The target is an HxlR family transcriptional regulator from Euzebya.

Target sequence: MDNEACAVTRAMDVLGDRWSVLVLREIFNGVRRFDDIQGHIGVSRSVLALRLKDLVDVGVLEKREYRPDTGRVRHEYRLTEMGRSLQPVMQSLMEFGDTWLTAHDEPTMVVRHRGCDAQVHVRSVCDHGHVVEEPRDLYGEIGGAPLRAEKATA

Starting minibinder: MATPDEKYRLRVEFLDLFRKASTDEEYAAILRAAEALGPENFEYDDDQEDVLMSLGSIYRALKRRLERRRR

In silico complex, binder last:
């Protein structure tokens, strides 16, 4: 019943390895091909292959074919819908690291809205559209409404 | 205009350069390289994938950084 039932514990099956997080960072930045990912993060080929396989197996990434100008068909890694849902998690990790854990005075990367070019911040928003910034305005409740539409459970 | 494969390679290269740069001189050199390749390559974002670091976003980030430093 304990940690194995905890949703956070299950999310760590995806995010609990440093290399998996760094791979995801590359994919979110559009670096999708094995050799390019390896070159950027500097992990061994065998570790990278294992991390990419794990992310594909859990459904965060999918392999997709591409044909380079001068070669045989190769594969690249793309986010699934499940994988794209990790964007605010990845952004929050970066913001936490930038704010508390680096010596640099400038953010590592700024996320901007394509529509208006303003900086995007991760915020808590309630079902009525209020931005909820104060921890005192939040409380926990065990259980709740189903996470998926009624049709999905029927 | 660059092909999708060429734009992918440029993204990989420019992202690496941007991450490794630390001085205004280095950022200016990267911006000059981007401008030499043609501004049209930095406005096109017709990829069906949502990427955070398109060539356009890298280019705009470089310009913002150099404008901030000059103040």
């Amino acid at each position: 019943m304990d940690n194995e039932a905890c949703a956070v514990t299950r999310a760590m099956d995806v995010l609990g390895d440093r290399w998996s997080v760094l791979v995801l960072r590359e994919i979110f930045n559009g670096v999708r091909r094995f050799d390019d990912i390896q070159g950027h993060i500097g992990v061994s080929r065998s570790v990278l292959a294992l991390r990419l396989k794990d992310l594909v197996d859990v459904g965060v990434l999918e392999k997709r074919e591409y044909r380079p100008d001068t070669g045989r068909v190769r594969h690249e890694y793309r986010l699934t819908e499940m994988g794209r849902s990790l964007q605010p998690v990845m952004q929050s990790l970066m913001e936490f690291g930038d704010t508390w854990l680096t010596a640099h005075d400038e953010p590592t990367m700024v996320v901007r809205h394509r529509g208006c070019d303003a900086q995007v911040h991760v915020r808590s928003v309630c079902d009525h559209g209020h931005v909820v910034e104060e921890p005192r305005d939040l409380y926990g409740e065990i259980g709740g409404a189903p996470l998926r539409a009624e049709k999905a459970t029927a | 205009m660059a092909t999708p494969d060429e734009k992918y390679r440029l993204r990989v290269e420019f992202l690496d350069l941007f991450r490794k740069a630390s001085t205004d001189e280095e950022y200016a050199a990267i911006l000059r390289a981007a401008e030499a390749l043609g501004p049209e390559n930095f406005e096109y974002d017709d990829d069906q994938e949502d990427v955070l670091m398109s060539l356009g976003s890298i280019y705009r980030a470089l310009k913002r950084r150099l404008e901030r430093r000059r103040r």

All structures and binding effects below were computed, and none was tested experimentally.

## Variant 1: Y8E + L52S

Binder Y8, in helix 1, lay against target V31, R33 and D36, hydrogen bonding to D36 and the R32 and R33 backbone. Binder loop residue L52 shared a backbone hydrogen bond with target F28. The takeaway for this pair: predicted binding deteriorated sharply, so the starting design remained the reference. No reliable pose emerged, leaving no contacts to explain the loss.

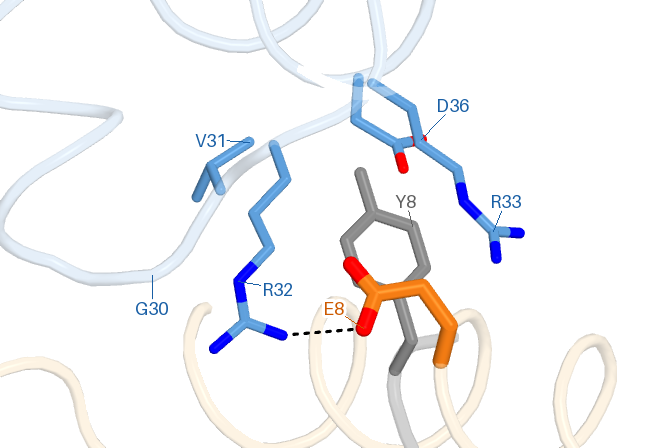
Y8E, with the old side chain gray, the new one orange, and target G30, V31, R32, R33 and D36 blue. In every panel, a dashed line is a polar contact in that particular model; some don't hold up in repeat predictions, and the text doesn't count them.

## Variant 2: Y8T + D47E

Binder Y8 bridged target R32, R33 and D36, while loop residue D47 had no stable partner. If these substitutions were made, binding would probably be severely compromised. T8 kept only a contact with target R33, and E47 grazed R32. Threonine was likely too short to reproduce tyrosine's hydrogen bonds, and new salt bridges elsewhere did not compensate.

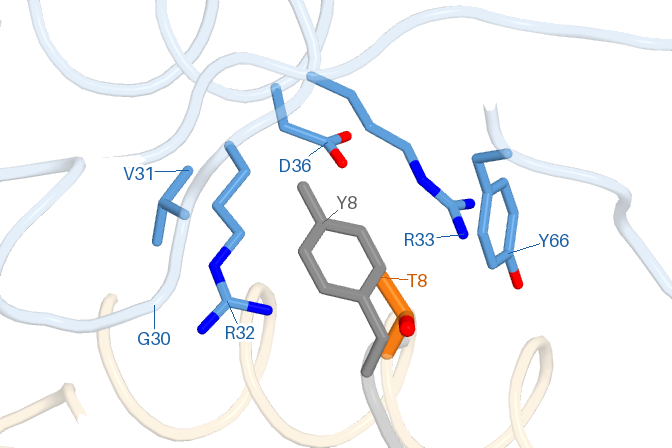
Y8T beside target V31, R32, R33 and D36.

## Variant 3: R9H + R65K

Binder R9, in helix 1, sat near the similarly charged target R33, and R65, in helix 3, formed a salt bridge with target E106. When modeled, the pair appeared to leave binding unaffected and was not kept. H9 brushed target R33 and D36, while K65 preserved the bridge. Any relief of repulsion apparently counted for little.

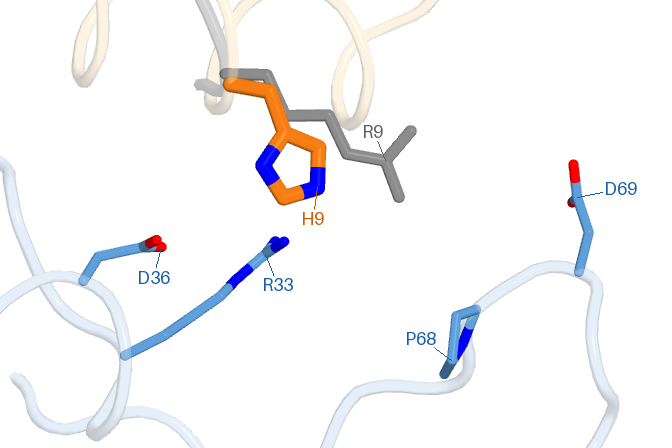
R9H near target R33, D36, P68 and D69.

## Variant 4: L15T + E49W + R64Y

Binder L15, in helix 1, rested on target N29 and H40, and loop residue E49 skimmed target R32 and R78. In helix 3, R64 touched target R112 and paired with D117. With all three substitutions, predicted binding went down. T15 made only faint contacts, W49 met target R84, and Y64 lay against R112 and D117. Looser packing at 15 or the lost salt bridge could have been responsible.

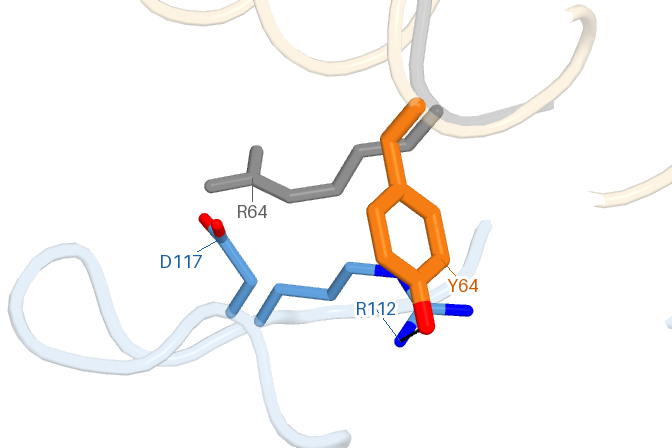
R64Y near target R112 and D117, with the old binder overlaid on the new pose.

## Variant 5: Y8H + E49D

Binder Y8 hydrogen bonded to both backbone and side chain on the target, whereas E49 made only glancing contacts. The takeaway here: modeled binding deteriorated. H8 contacted target V31, R32 and R33 and kept the D36 hydrogen bond, but lost those to the backbone. D49 just reached target R114. The smaller ring probably replaced only part of what tyrosine did.

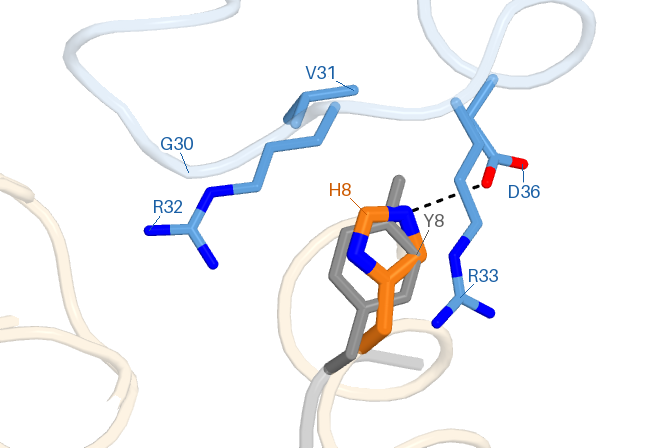
Y8H beside target V31, R32, R33 and D36.

## Variant 6: R11F

Binder R11, in helix 1, lay on target G30 and hydrogen bonded to its backbone, close to the positive R32. If R11F were made, binding would probably be improved, and this variant became the reference. F11 still covered G30, and binder V51 gained contact with target F28. Removing charge repulsion while laying a flat ring against glycine plausibly outweighed the lost hydrogen bond.

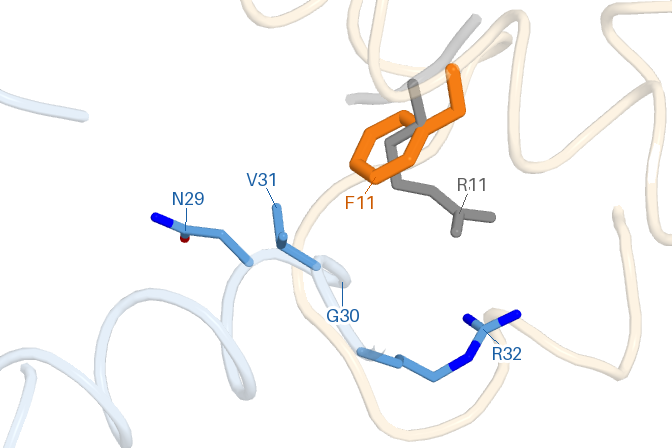
R11F beside target N29, G30, V31 and R32.

## Variant 7: R60K

Binder R60, in helix 3, had no lasting target contact in the reference. The modeled substitution appeared to leave binding about the same and was not kept. K60 formed a salt bridge with target D117, perhaps worth little because pairing charges costs them favorable interactions with water.

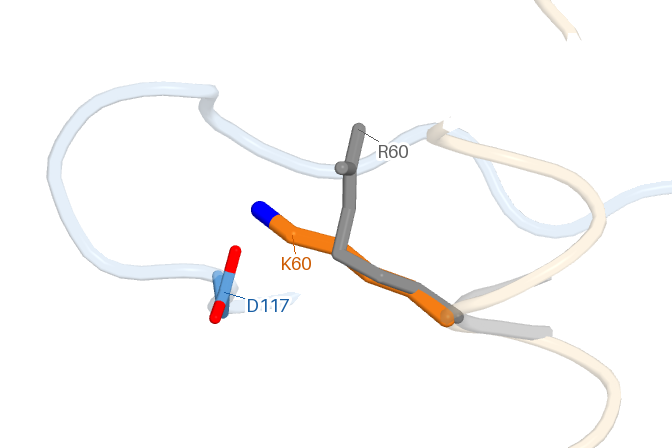
R60K with target D117.

## Variant 8: V51R + L52S

In the binder loop, V51 sat against target F28 and G30 and made a backbone hydrogen bond to R114. L52 touched target V111 and bonded to the F28 backbone. With both substitutions, expected binding went down. R51 made only marginal contacts, while S52 added hydrogen bonds to target F28 and N29 but lost V111. Polar bonds apparently could not replace nonpolar packing here.

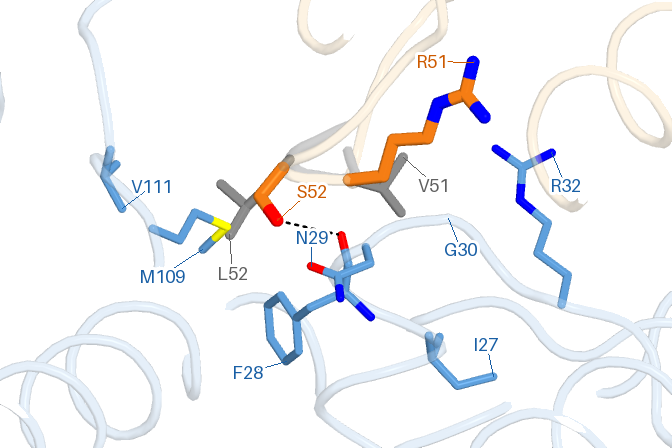
V51R + L52S near target F28, N29, G30 and V111.

## Variant 9: Y8G + D47N + V51A

Binder Y8 engaged target R32, R33 and D36, D47 now paired with target R78, and V51 rested on target F28 and G30. The takeaway for this trio: predicted binding deteriorated greatly. G8 and N47 had no persistent partners, and A51 retained only its backbone bond to target R114. Losing a ring, a charge and nonpolar bulk together likely explained the drop, in unknown proportions.

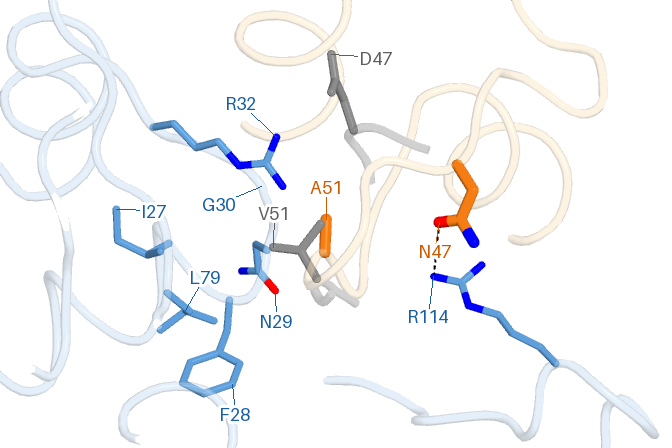
D47N + V51A near target F28, G30, R32 and R114.

## Variant 10: E6Q

Binder E6, in helix 1, sat near another acid, target D69. If E6Q were made, binding would probably be essentially untouched, so the reference stood. Q6 traded the repulsion for a hydrogen bond to D69, and the contacts did not explain why that brought no clear gain.

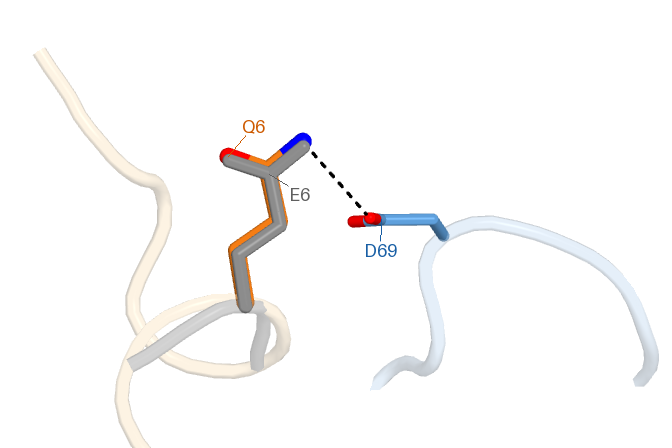
E6Q with target D69.

## Variant 11: D5P + Y44S

Binder D5, early in helix 1, formed a salt bridge with target R33 and touched P68, while loop residue Y44 grazed target R114. The modeled pair appeared to impair binding severely. The binder adopted a different pose, with P5 disengaged and the S44 backbone bonding to target R72. Losing the bridge or disturbing the helix with proline may have contributed, though neither substitution was tested alone.

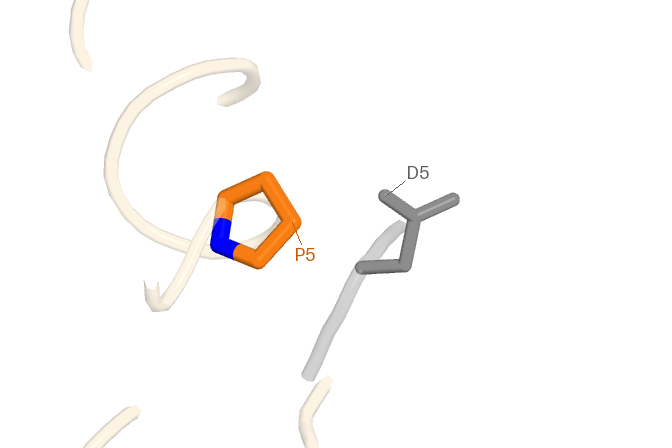
D5P, with the old binder overlaid on the new pose.

## Variant 12: E6Q + L52Y + M53F

Binder E6 faced target D69, L52 contacted target F28 and V111, and its loop neighbor M53 lay on target N29 and M109. With these substitutions, predicted binding went up, and all three entered the reference. Y52 kept the backbone bond, nestled against target F28, Q87, M109 and V111, and hydrogen bonded to Q87. F53 retained methionine's partners, and Q6 bonded to target D69. Since E6Q alone had been neutral, fuller packing by the loop was the likelier cause.

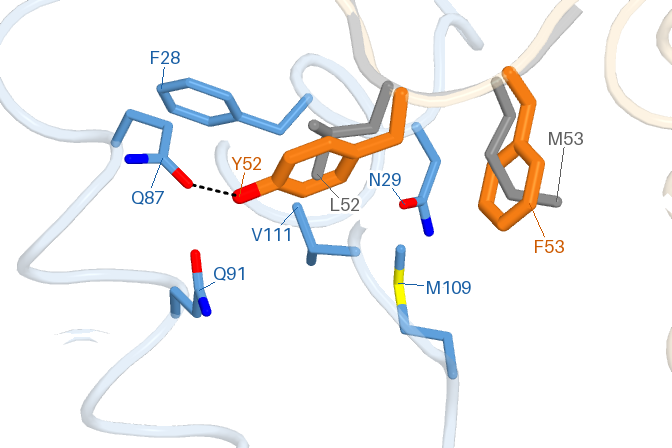
L52Y + M53F among target F28, N29, Q87, M109 and V111.

## Variant 13: A34I + R60K

Neither binder A34, in helix 2, nor R60 consistently touched the target. The takeaway for this pair: predicted binding improved, and both joined the reference. K60 again paired with target D117, while I34 stayed off the interface. R60K alone had been neutral earlier, so these contacts did not fully explain the gain. Isoleucine might have steadied the binder's fold, but it was never isolated.

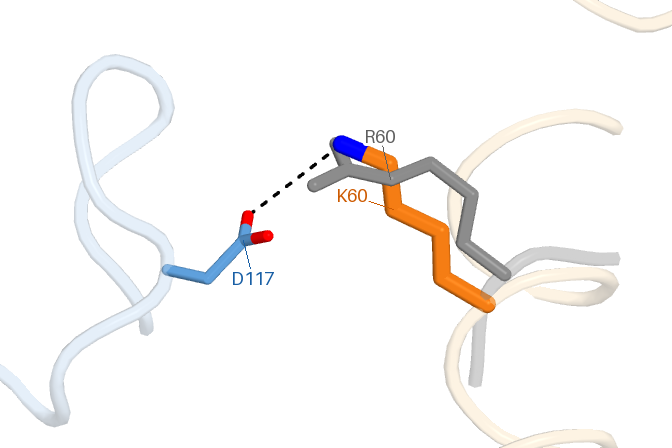
R60K with target D117.

## Variant 14: Y52L

Binder Y52 spanned target F28, Q87, M109 and V111. If it were reverted to leucine, binding would probably be compromised, so tyrosine stayed. L52 kept the F28 backbone bond and M109 contact but lost the rest, including the Q87 hydrogen bond. This single substitution supported a contribution from tyrosine itself, likely through both ring and hydroxyl.

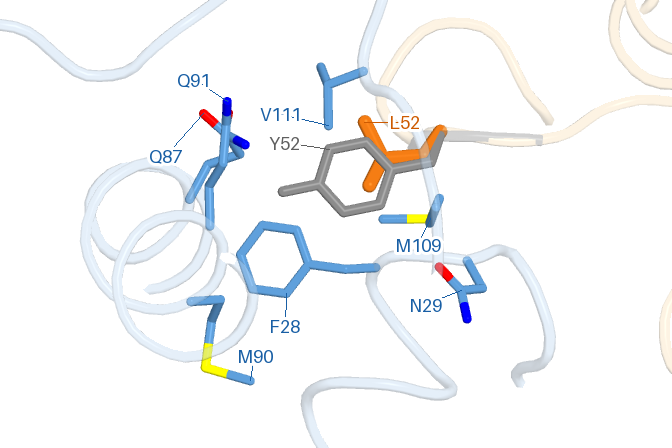
Y52L among target F28, Q87, M109 and V111.

## Variant 15: F11R + Y52L

Binder F11 covered target G30, and Y52 occupied the patch around target F28. The modeled double reversion appeared to impair binding greatly. R11 regained its G30 hydrogen bond but put a positive charge back beside target R32, and L52 held only its backbone bond. The drop exceeded that for Y52L alone, suggesting that F11 still mattered.

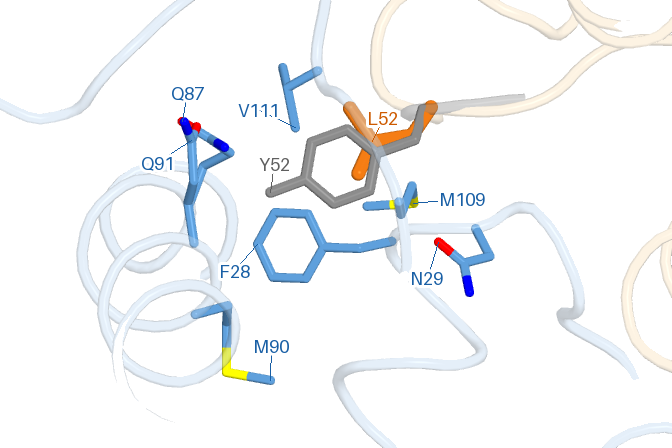
Y52L near target F28, N29, Q87 and M109.

## Variant 16: V51W + Y52T

Binder V51 touched target F28 and G30, while Y52 reached across to target Q87, M109 and V111. With both substitutions, computed binding fell steeply, and the reference stood. W51 contacted target F28 and Q87 but left G30, and T52 only hydrogen bonded to the F28 backbone. A ring at 51 apparently could not stand in for one at 52.

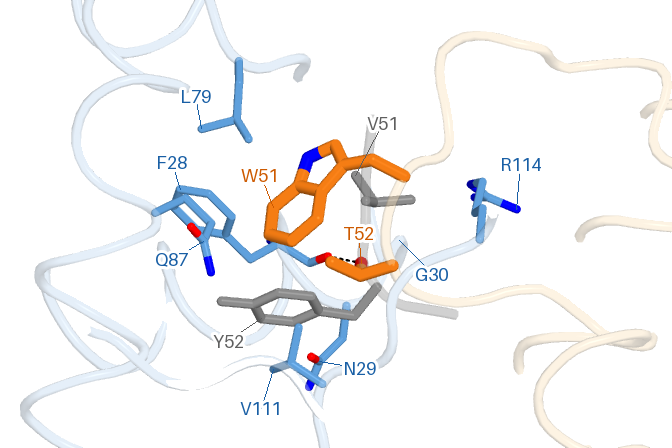
V51W + Y52T near target F28, G30, Q87, V111 and R114.

## The final design

The best design was variant 13, carrying E6Q + R11F + A34I + L52Y + M53F + R60K. Its interface was modeled with confidence, and its predicted binding was far better than that of the starting design.

Final sequence: MATPDQKYRLFVEFLDLFRKASTDEEYAAILRAIEALGPENFEYDDDQEDVYFSLGSIYKALKRRLERRRR

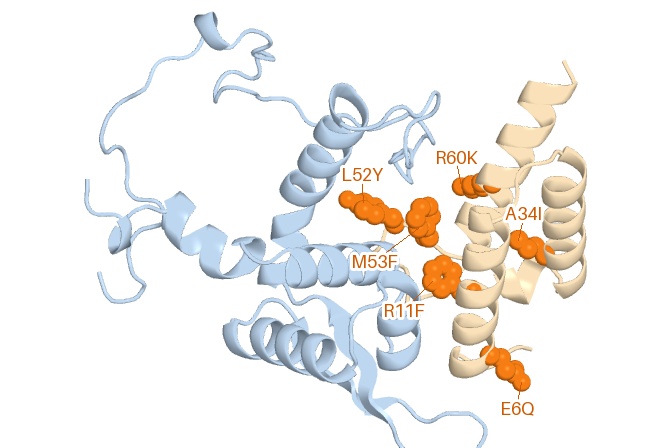
The final complex, with the target pale blue, the binder pale orange and the substituted side chains as orange spheres.

## What this target wants

The predictions favored three aromatic residues on the binder. Y8 supplied packing and hydrogen bonds at target R32, R33 and D36, and every variant replacing it fared worse, although each carried other substitutions. F11 covered target G30 without placing a positive charge beside R32. Y52 combined nonpolar contact at target F28, M109 and V111 with a hydrogen bond to Q87.

With less certainty, they favored a compact nonpolar residue at binder position 51, a hydrophobic one at 53, and acids at 5 and 47 facing target R33 and R78. They argued against shrinking the side chains at 8 and 52, making the 51 and 52 pair polar, and possibly putting proline at 5. Adding a lone salt bridge to target D117 or a hydrogen bond to D69 did little for predicted binding.